Student: The site on this gammaproteobacterial ribosomal protein S18-alanine N-acetyltransferase combines a greasy helical surface, a charged rim and a pocket lined with both hydrocarbon and backbone groups. How does a 90-residue minibinder satisfy all three?

The target sequence is: MSQPNDGVEPQLRAARAADLPILQVLEALFPGDRLSPRQLRHHLGNPHAVMRVIETDYTLAGYSLLLTRSGSHAGRLYSIAVAPAFRGQGLGKRLLDDVAAQARARGCRELRLEVREDNETAIRLYRNYGFSLLERRPSYYQDGTDALRFRLDIASG

The starting binder is: SDEGLTPEERQARLRERLRRMAEEYLRLYREMLEELEREAEERGDSPDTAWIREAMERLRRRIAYMERFLRKLARGEGDENINEESAFKN

Computed backbone of the complex, before any changes:
């Protein structure tokens, strides 16, 4: 097998059925597993869902799930994950760029999301990207953890 | 959590977190690969099982990547490129 090339540009694409086992593992690694295998399969076939993967070094390194809805100009970033990598290659930012582009193409004017208040890495990513805090939702998650709700204006790109 | 830590202390904590995550990833990926191998053997080689073999190939590539990742971490290689965005989920 050839060695991965660390300089290979990350590639964005639509998720496929063959990605589901690796996505299932990625979900299981992080605390607060939000998507079951059944949910992943459901969203892969859901016309209101946009599931994208990012590949680097010829391997799947992360994914995003954007939910949209008829009659709404707000896209919802429902899930995003990045697997361990040799370098901090900015994969979170690249996934967010892709999510924003996918949402714009579908007529969205803003992105919204919820994040656990103790998820420091994700919160930093969102603030650095330009998301603004809207509110704190008490006891939003089943374990009683609060959520922070964020919003990003994408209409003025 | 990171308040009061020197940059060196923050980097050491991050490296250790990533090492633990990578080890758990390897365990889970290997378990999933074994499950898919069993399913492929039970169902045999046919066009309607092609997705299983494709998924197995993807898992093998990721396992190899994570094995290299752990070896580099153990030798202290690549530490300067690790940051908080090297692994996360929301």
């Amino acid at each position: 097998m050839s060695q991965p090339n660390d300089g290979v540009e990350p590639q964005l694409r639509a998720a496929r059925a063959a990605d589901l086992p690796i996505l299932q593992v990625l979900e299981a690694l992080f605390p607060g597993d939000r998507l079951s295998p059944r949910q992943l399969r459901h969203h892969l076939g859901n016309p209101h869902a946009v599931m994208r993967v990012i590949e680097t070094d010829y391997t799947l390194a992360g994914y995003s799930l954007l939910l949209t809805r008829s009659g709404s100009h707000a896209g919802r970033l429902y899930s995003i994950a990045v697997a361990p990598a040799f370098r901090g290659q900015g994969l979170g930012k690249r996934l967010l760029d892709d999510v924003a582009a996918q949402a714009r193409a579908r007529g969205c004017r803003e992105l919204r999301l919820e994040v656990r208040e103790d998820n420091e890495t994700a919160i930093r990513l969102y603030r650095n990207y330009g998301f603004s805090l809207l509110e704190r939702r008490p006891s939003y998650y089943q374990d009683g953890t609060d959520a922070l709700r964020f919003r990003l204006d994408i209409a003025s790109g | 959590s990171d308040e009061g830590l020197t940059p060196e202390e923050r980097q050491a904590r991050l490296r250790e977190r990533l090492r633990r995550m990578a080890e758990e990833y390897l365990r889970l990926y290997r378990e999933m690969l074994e499950e898919l191998e069993r399913e492929a053997e039970e169902r045999g080689d046919s066009p309607d099982t092609a997705w299983i073999r494709e998924a197995m190939e993807r898992l093998r590539r990721r396992i190899a990547y994570m094995e290299r990742f752990l070896r580099k971490l153990a030798r202290g290689e690549g530490d300067e490129n690790i940051n908080e965005e090297s692994a996360f989920k929301n």

Tutor: It lays two helices across the surface and runs its C-terminal tail into the pocket. The structures and binding effects here, however plausible, are computed rather than measured.

Student: Take S86E in the binder: good idea or bad idea for binding?

Tutor: Bad idea; predicted binding drops sharply. Binder Ser86, in the tail, makes a backbone-to-backbone hydrogen bond with target Ala85. With glutamate, the binder has no reliable placement. Glutamate has the same backbone groups, so its extra size or charge may be the trouble. The starting design stays.

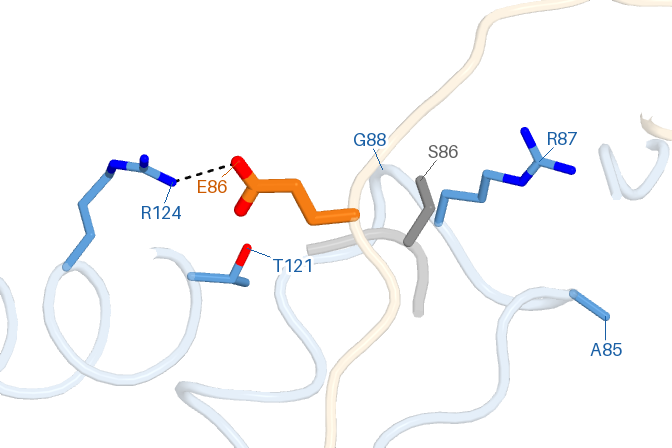
S86E near target Ala85, Arg87 and Arg124, with the old side chain gray, the new one orange and target residues blue. Throughout, dashed lines are the polar contacts of just the one model drawn; a bond that most other predictions lack is treated as absent in the text.

Student: Quick sanity check on F69I: gain, loss, or wash?

Tutor: A large predicted loss. Phe69, on the binder's second helix, rests against target Pro84, Ala85 and Phe86. The isoleucine variant finds no convincing fit, perhaps because a short, branched side chain cannot replace a flat ring against that loop. Phe69 stays.

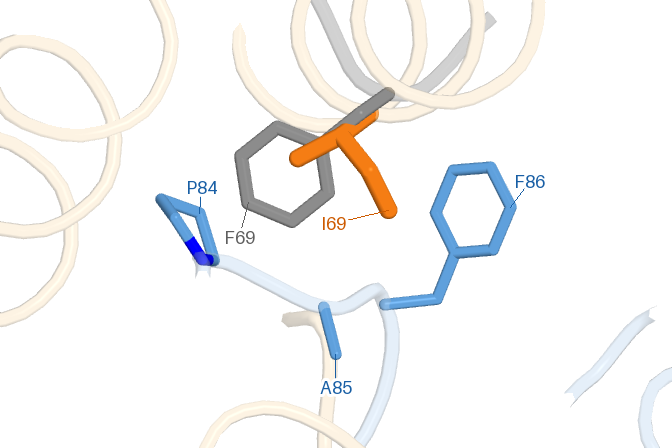
F69I laid onto the earlier design's pose, beside target Pro84, Ala85 and Phe86.

Student: L28E would impair recognition of the target. True?

Tutor: True, recognition is predicted to suffer badly. Leu28, on the binder's first helix, touches target Ala28 and Leu29. Glutamate leaves the complex uncertain, probably because a carboxylate gives up water there without gaining a polar partner. The mutation is dropped.

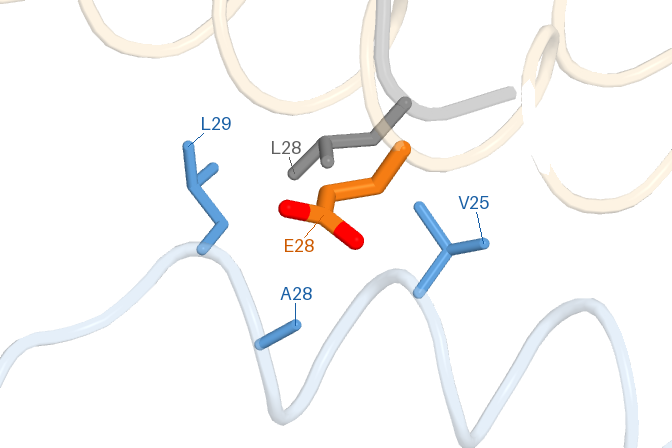
L28E laid onto the earlier design's pose, beside target Val25, Ala28 and Leu29.

Student: Is the E85Y variant worth pursuing for binding?

Tutor: No, it is predicted to bind far worse. Glu85, in the binder's tail, only grazes target Val82, Gly90 and Leu125, yet the tyrosine variant has no dependable bound structure. Such faint contacts don't explain so large an effect. Glu85 stays.

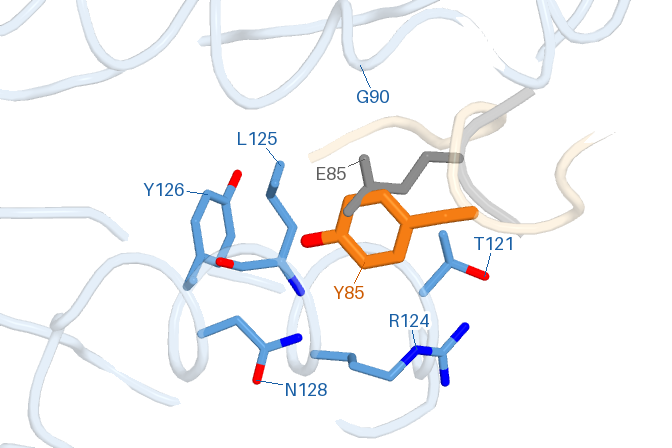
E85Y with target Gly90, Arg124 and Leu125.

Student: And F69Y, good idea or bad?

Tutor: Bad idea; computed binding falls steeply. Tyrosine keeps the ring that binder Phe69 sets against target Pro84, Ala85 and Phe86, but the docking becomes unreliable. The added hydroxyl may be crowded or cut off from water. Together with isoleucine, this suggests that both shape and nonpolar character matter. The starting design is still the best design so far.

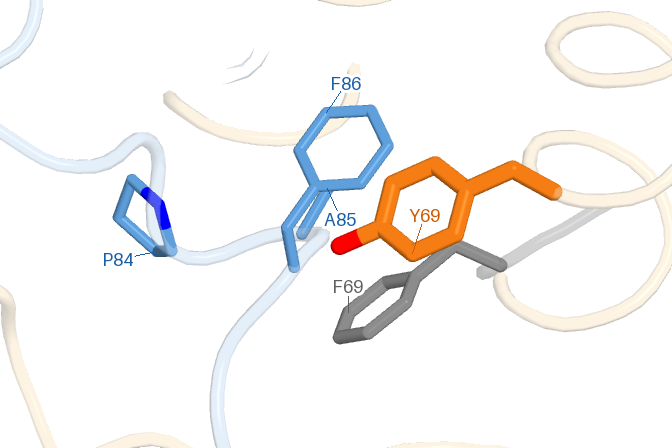
F69Y with target Pro84, Ala85 and Phe86.

Student: N90H: gain, loss, or wash?

Tutor: Loss, and a large one in the prediction. The binder's terminal Asn90 uses its backbone to hydrogen-bond with target Ser79 and Ile80. It also bonds to target Tyr126 and the Glu114 backbone, while nestling against Val115 and Tyr126. With histidine, no trustworthy arrangement emerges. A larger ring plausibly cannot reproduce the amide's bonding geometry, and Asn90 stays.

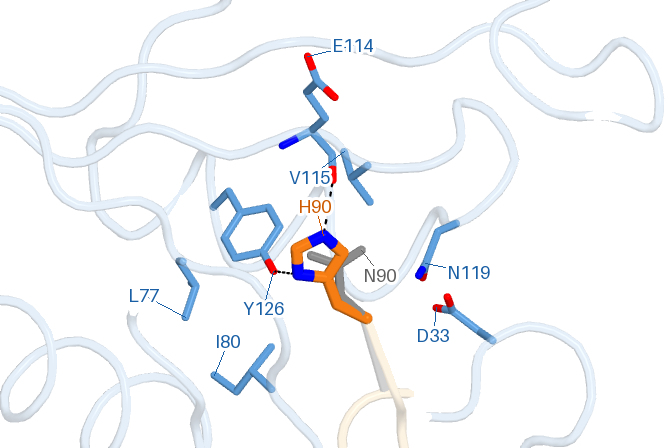
N90H with target Ile80, Glu114, Val115 and Tyr126.

Student: Suppose I say R62Q would impair recognition. True?

Tutor: Not true; predicted recognition improves greatly. Arg62, on the binder's second helix, hydrogen-bonds to target Thr59 and the Pro84 backbone. Gln62 instead sits against target Ile22, Thr59 and Leu60, and bonds to the Leu60 backbone. A shorter, neutral amide seems better suited to a spot where exposed backbone adjoins hydrocarbon.

Contacts shift elsewhere too. Binder Leu18, Met21 and Met66 pick up target Arg87, Pro84 and Ala85, respectively. Binder Met21 leaves target Phe30, binder Tyr25 leaves target Ala83, and binder Tyr65 loses its bond to the target's Phe86 backbone. The benefit may therefore not be purely local. This becomes the best design so far.

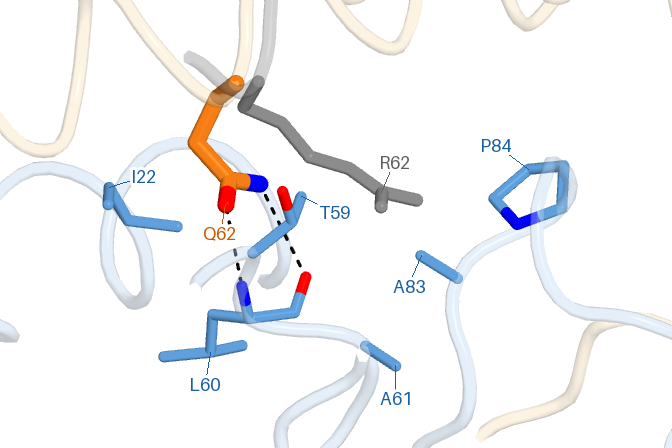
R62Q with target Ile22, Thr59, Leu60 and Pro84.

Student: On that background, is R58L worth pursuing?

Tutor: Not for binding, which is predicted to be about unchanged. Arg58, on the binder's second helix, forms salt bridges with target Asp19 and Glu55, but also lies near the positive Arg13 and Arg16. Leucine keeps only the contact with target Ala18. Losing attraction and repulsion together may roughly cancel out. Arg58 stays.

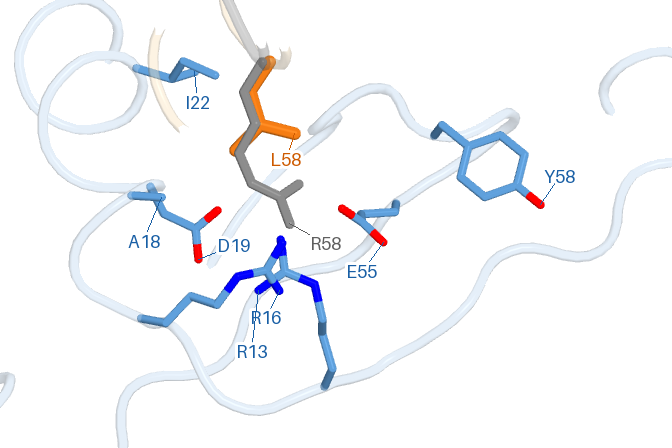
R58L with target Arg13, Arg16, Ala18, Asp19 and Glu55.

Student: How about E84G, good idea or bad?

Tutor: Neither, really. Modelled binding holds steady. Glu84, in the binder's tail, forms a salt bridge with target Arg124. Glycine gives that up and makes a backbone hydrogen bond with target Arg87, which loses its contact with binder Ile82. The trade may be even, or the bridge may be worth little in water. Glu84 is kept.

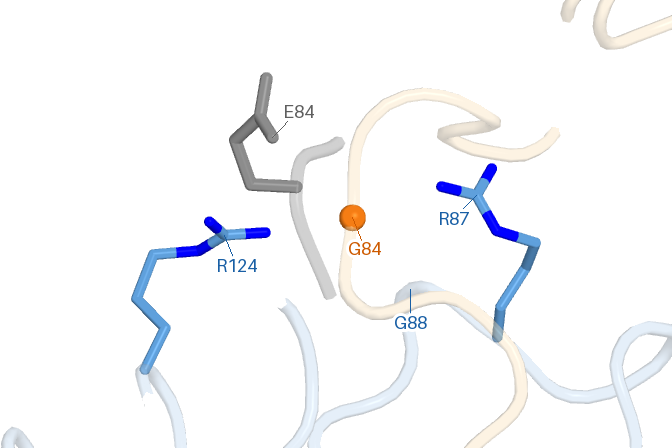
E84G with target Arg87, Gly88 and Arg124.

Student: Quick check on Y29L: gain, loss, or wash?

Tutor: A predicted gain. Tyr29, on the binder's first helix, touches target Ile22 and Val25, while leucine reaches only Val25. Meanwhile, binder Met21 gains target Leu29 and Phe30, and binder Tyr25 regains target Ala83. Binder Leu28 loses target Leu29, and binder Leu18 and Ile82 lose target Arg87. The smaller side chain may let the helix settle more comfortably on the hydrophobic surface. The best design so far now carries R62Q and Y29L.

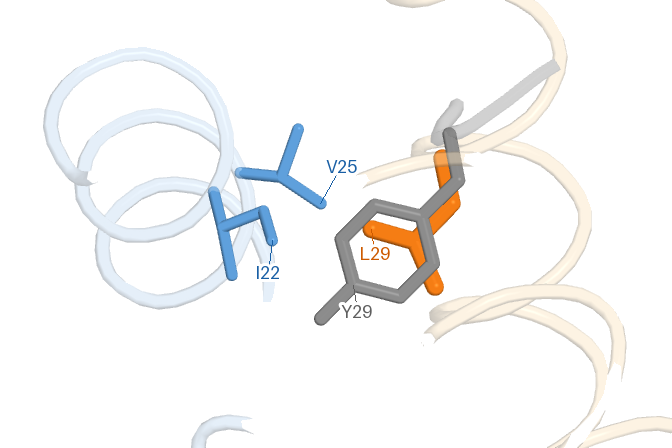
Y29L with target Ile22 and Val25.

Student: E54L would impair recognition. True?

Tutor: Not true; recognition is expected to stay steady. Glu54, on the binder's second helix, pairs with target Arg16 in the starting design, but in the best design so far it only touches target Ala18. Leucine does the same, so the charge appears dispensable. The mutation is not carried forward.

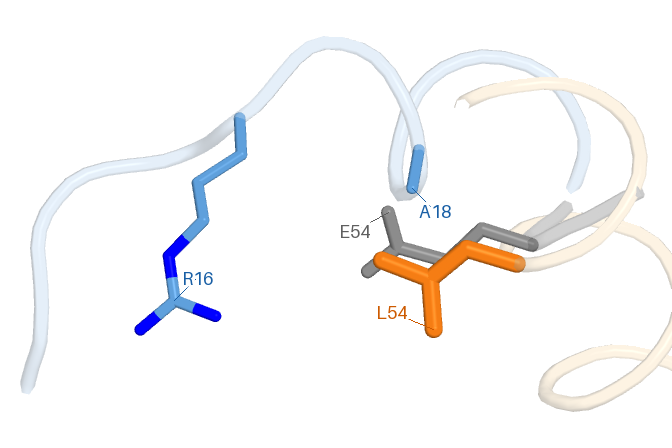
E54L with target Arg16 and Ala18.

Student: Is the D79E variant worth pursuing?

Tutor: Not for binding; the prediction is essentially unchanged. Binder Asp79 lies in the loop after the second helix and has no lasting contact with the target. Glutamate carries the same charge a little farther and finds no partner either. Asp79 stays.

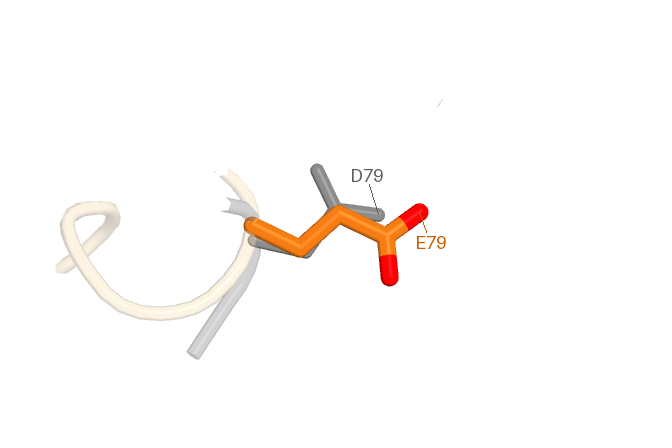
D79E, with no target residue close enough to be drawn.

Student: E77L: good idea or bad for binding?

Tutor: Neither; predicted affinity holds. At this binder loop position, neither glutamate nor leucine consistently meets the target. Extra hydrocarbon presumably earns nothing without a surface to cover, and Glu77 remains.

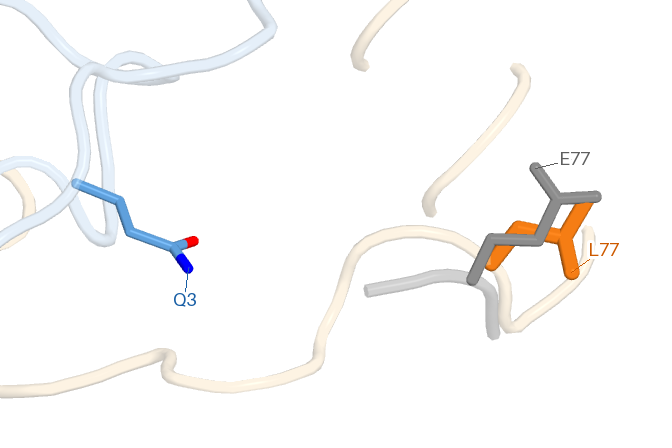
E77L with target Gln3.

Student: Gain, loss, or wash for E80D?

Tutor: A computed wash. Binder Glu80, in the same loop, makes no persistent target contact, and neither does the shorter aspartate. The best design so far is unchanged.

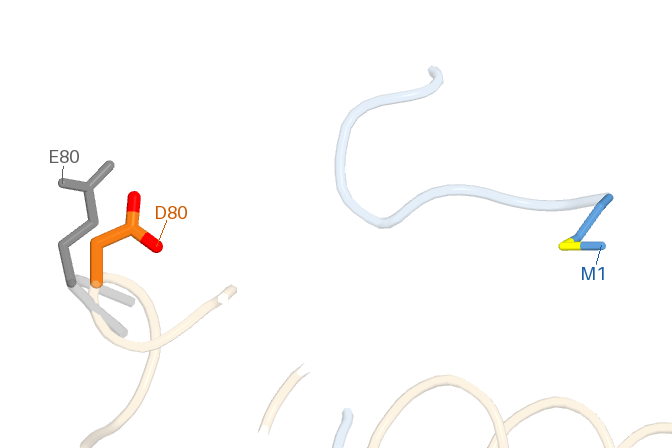
E80D with target Met1.

Student: L28I would impair recognition. Is that true?

Tutor: Not true; modelled recognition stays about level. Binder Leu28 now lies against target Val25 and Ala28, and isoleucine keeps only Val25. Set beside the glutamate result, from an earlier background, this suggests that hydrophobic character matters more here than exact branching. Leu28 stays.

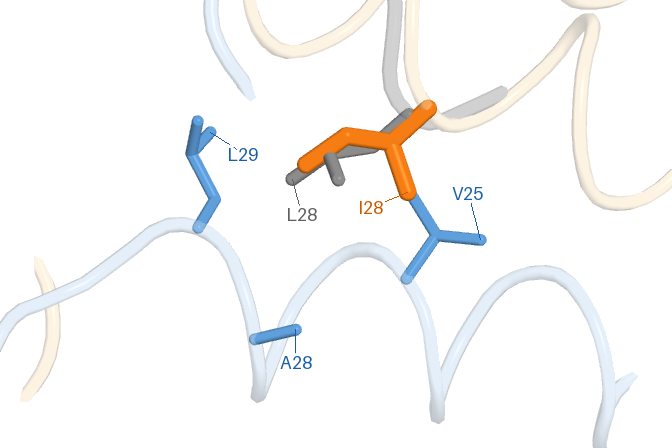
L28I with target Val25, Ala28 and Leu29.

Student: Which design comes out best overall?

Tutor: The one carrying R62Q and Y29L. It is predicted to bind far better than the start, with a confidently modelled interface.

Its sequence is: SDEGLTPEERQARLRERLRRMAEEYLRLLREMLEELEREAEERGDSPDTAWIREAMERLRRQIAYMERFLRKLARGEGDENINEESAFKN

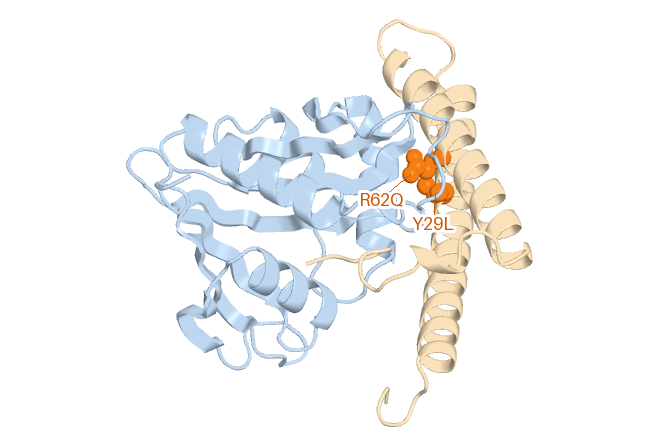
The whole final complex, with the target pale blue, the binder pale orange and the side chains changed by R62Q and Y29L as orange spheres.

Student: So what does this target want from a binder?

Tutor: The predictions favor a largely hydrophobic first helix, with binder Met21, Tyr25, Leu28, Leu29 and Met32 covering the target surface from Pro21 to Phe30. Binder position 28 accepts leucine or isoleucine, and position 29 prefers leucine to tyrosine. On the second helix, they favor neutral Gln62, bonding to the target's Leu60 backbone, and a plain phenyl ring at position 69 beside target Ala85.

In the tail, they favor the small amide of binder Asn90, bonded to target Tyr126 and the Glu114 backbone. Binder Phe88 sits among target Ile80, Val82 and Leu125, and binder Lys89 pairs with target Glu27, though no variant tests either.

The predictions argue against glutamate at binder positions 28 and 86, isoleucine or tyrosine at 69, tyrosine at 85 and histidine at 90. The mutations at rim positions 54, 58 and 84 and loop positions 77, 79 and 80 make little computed difference. What the predictions reward is compact, uncharged side chains where the binder's helices meet target Ile22, Val25 and Leu60.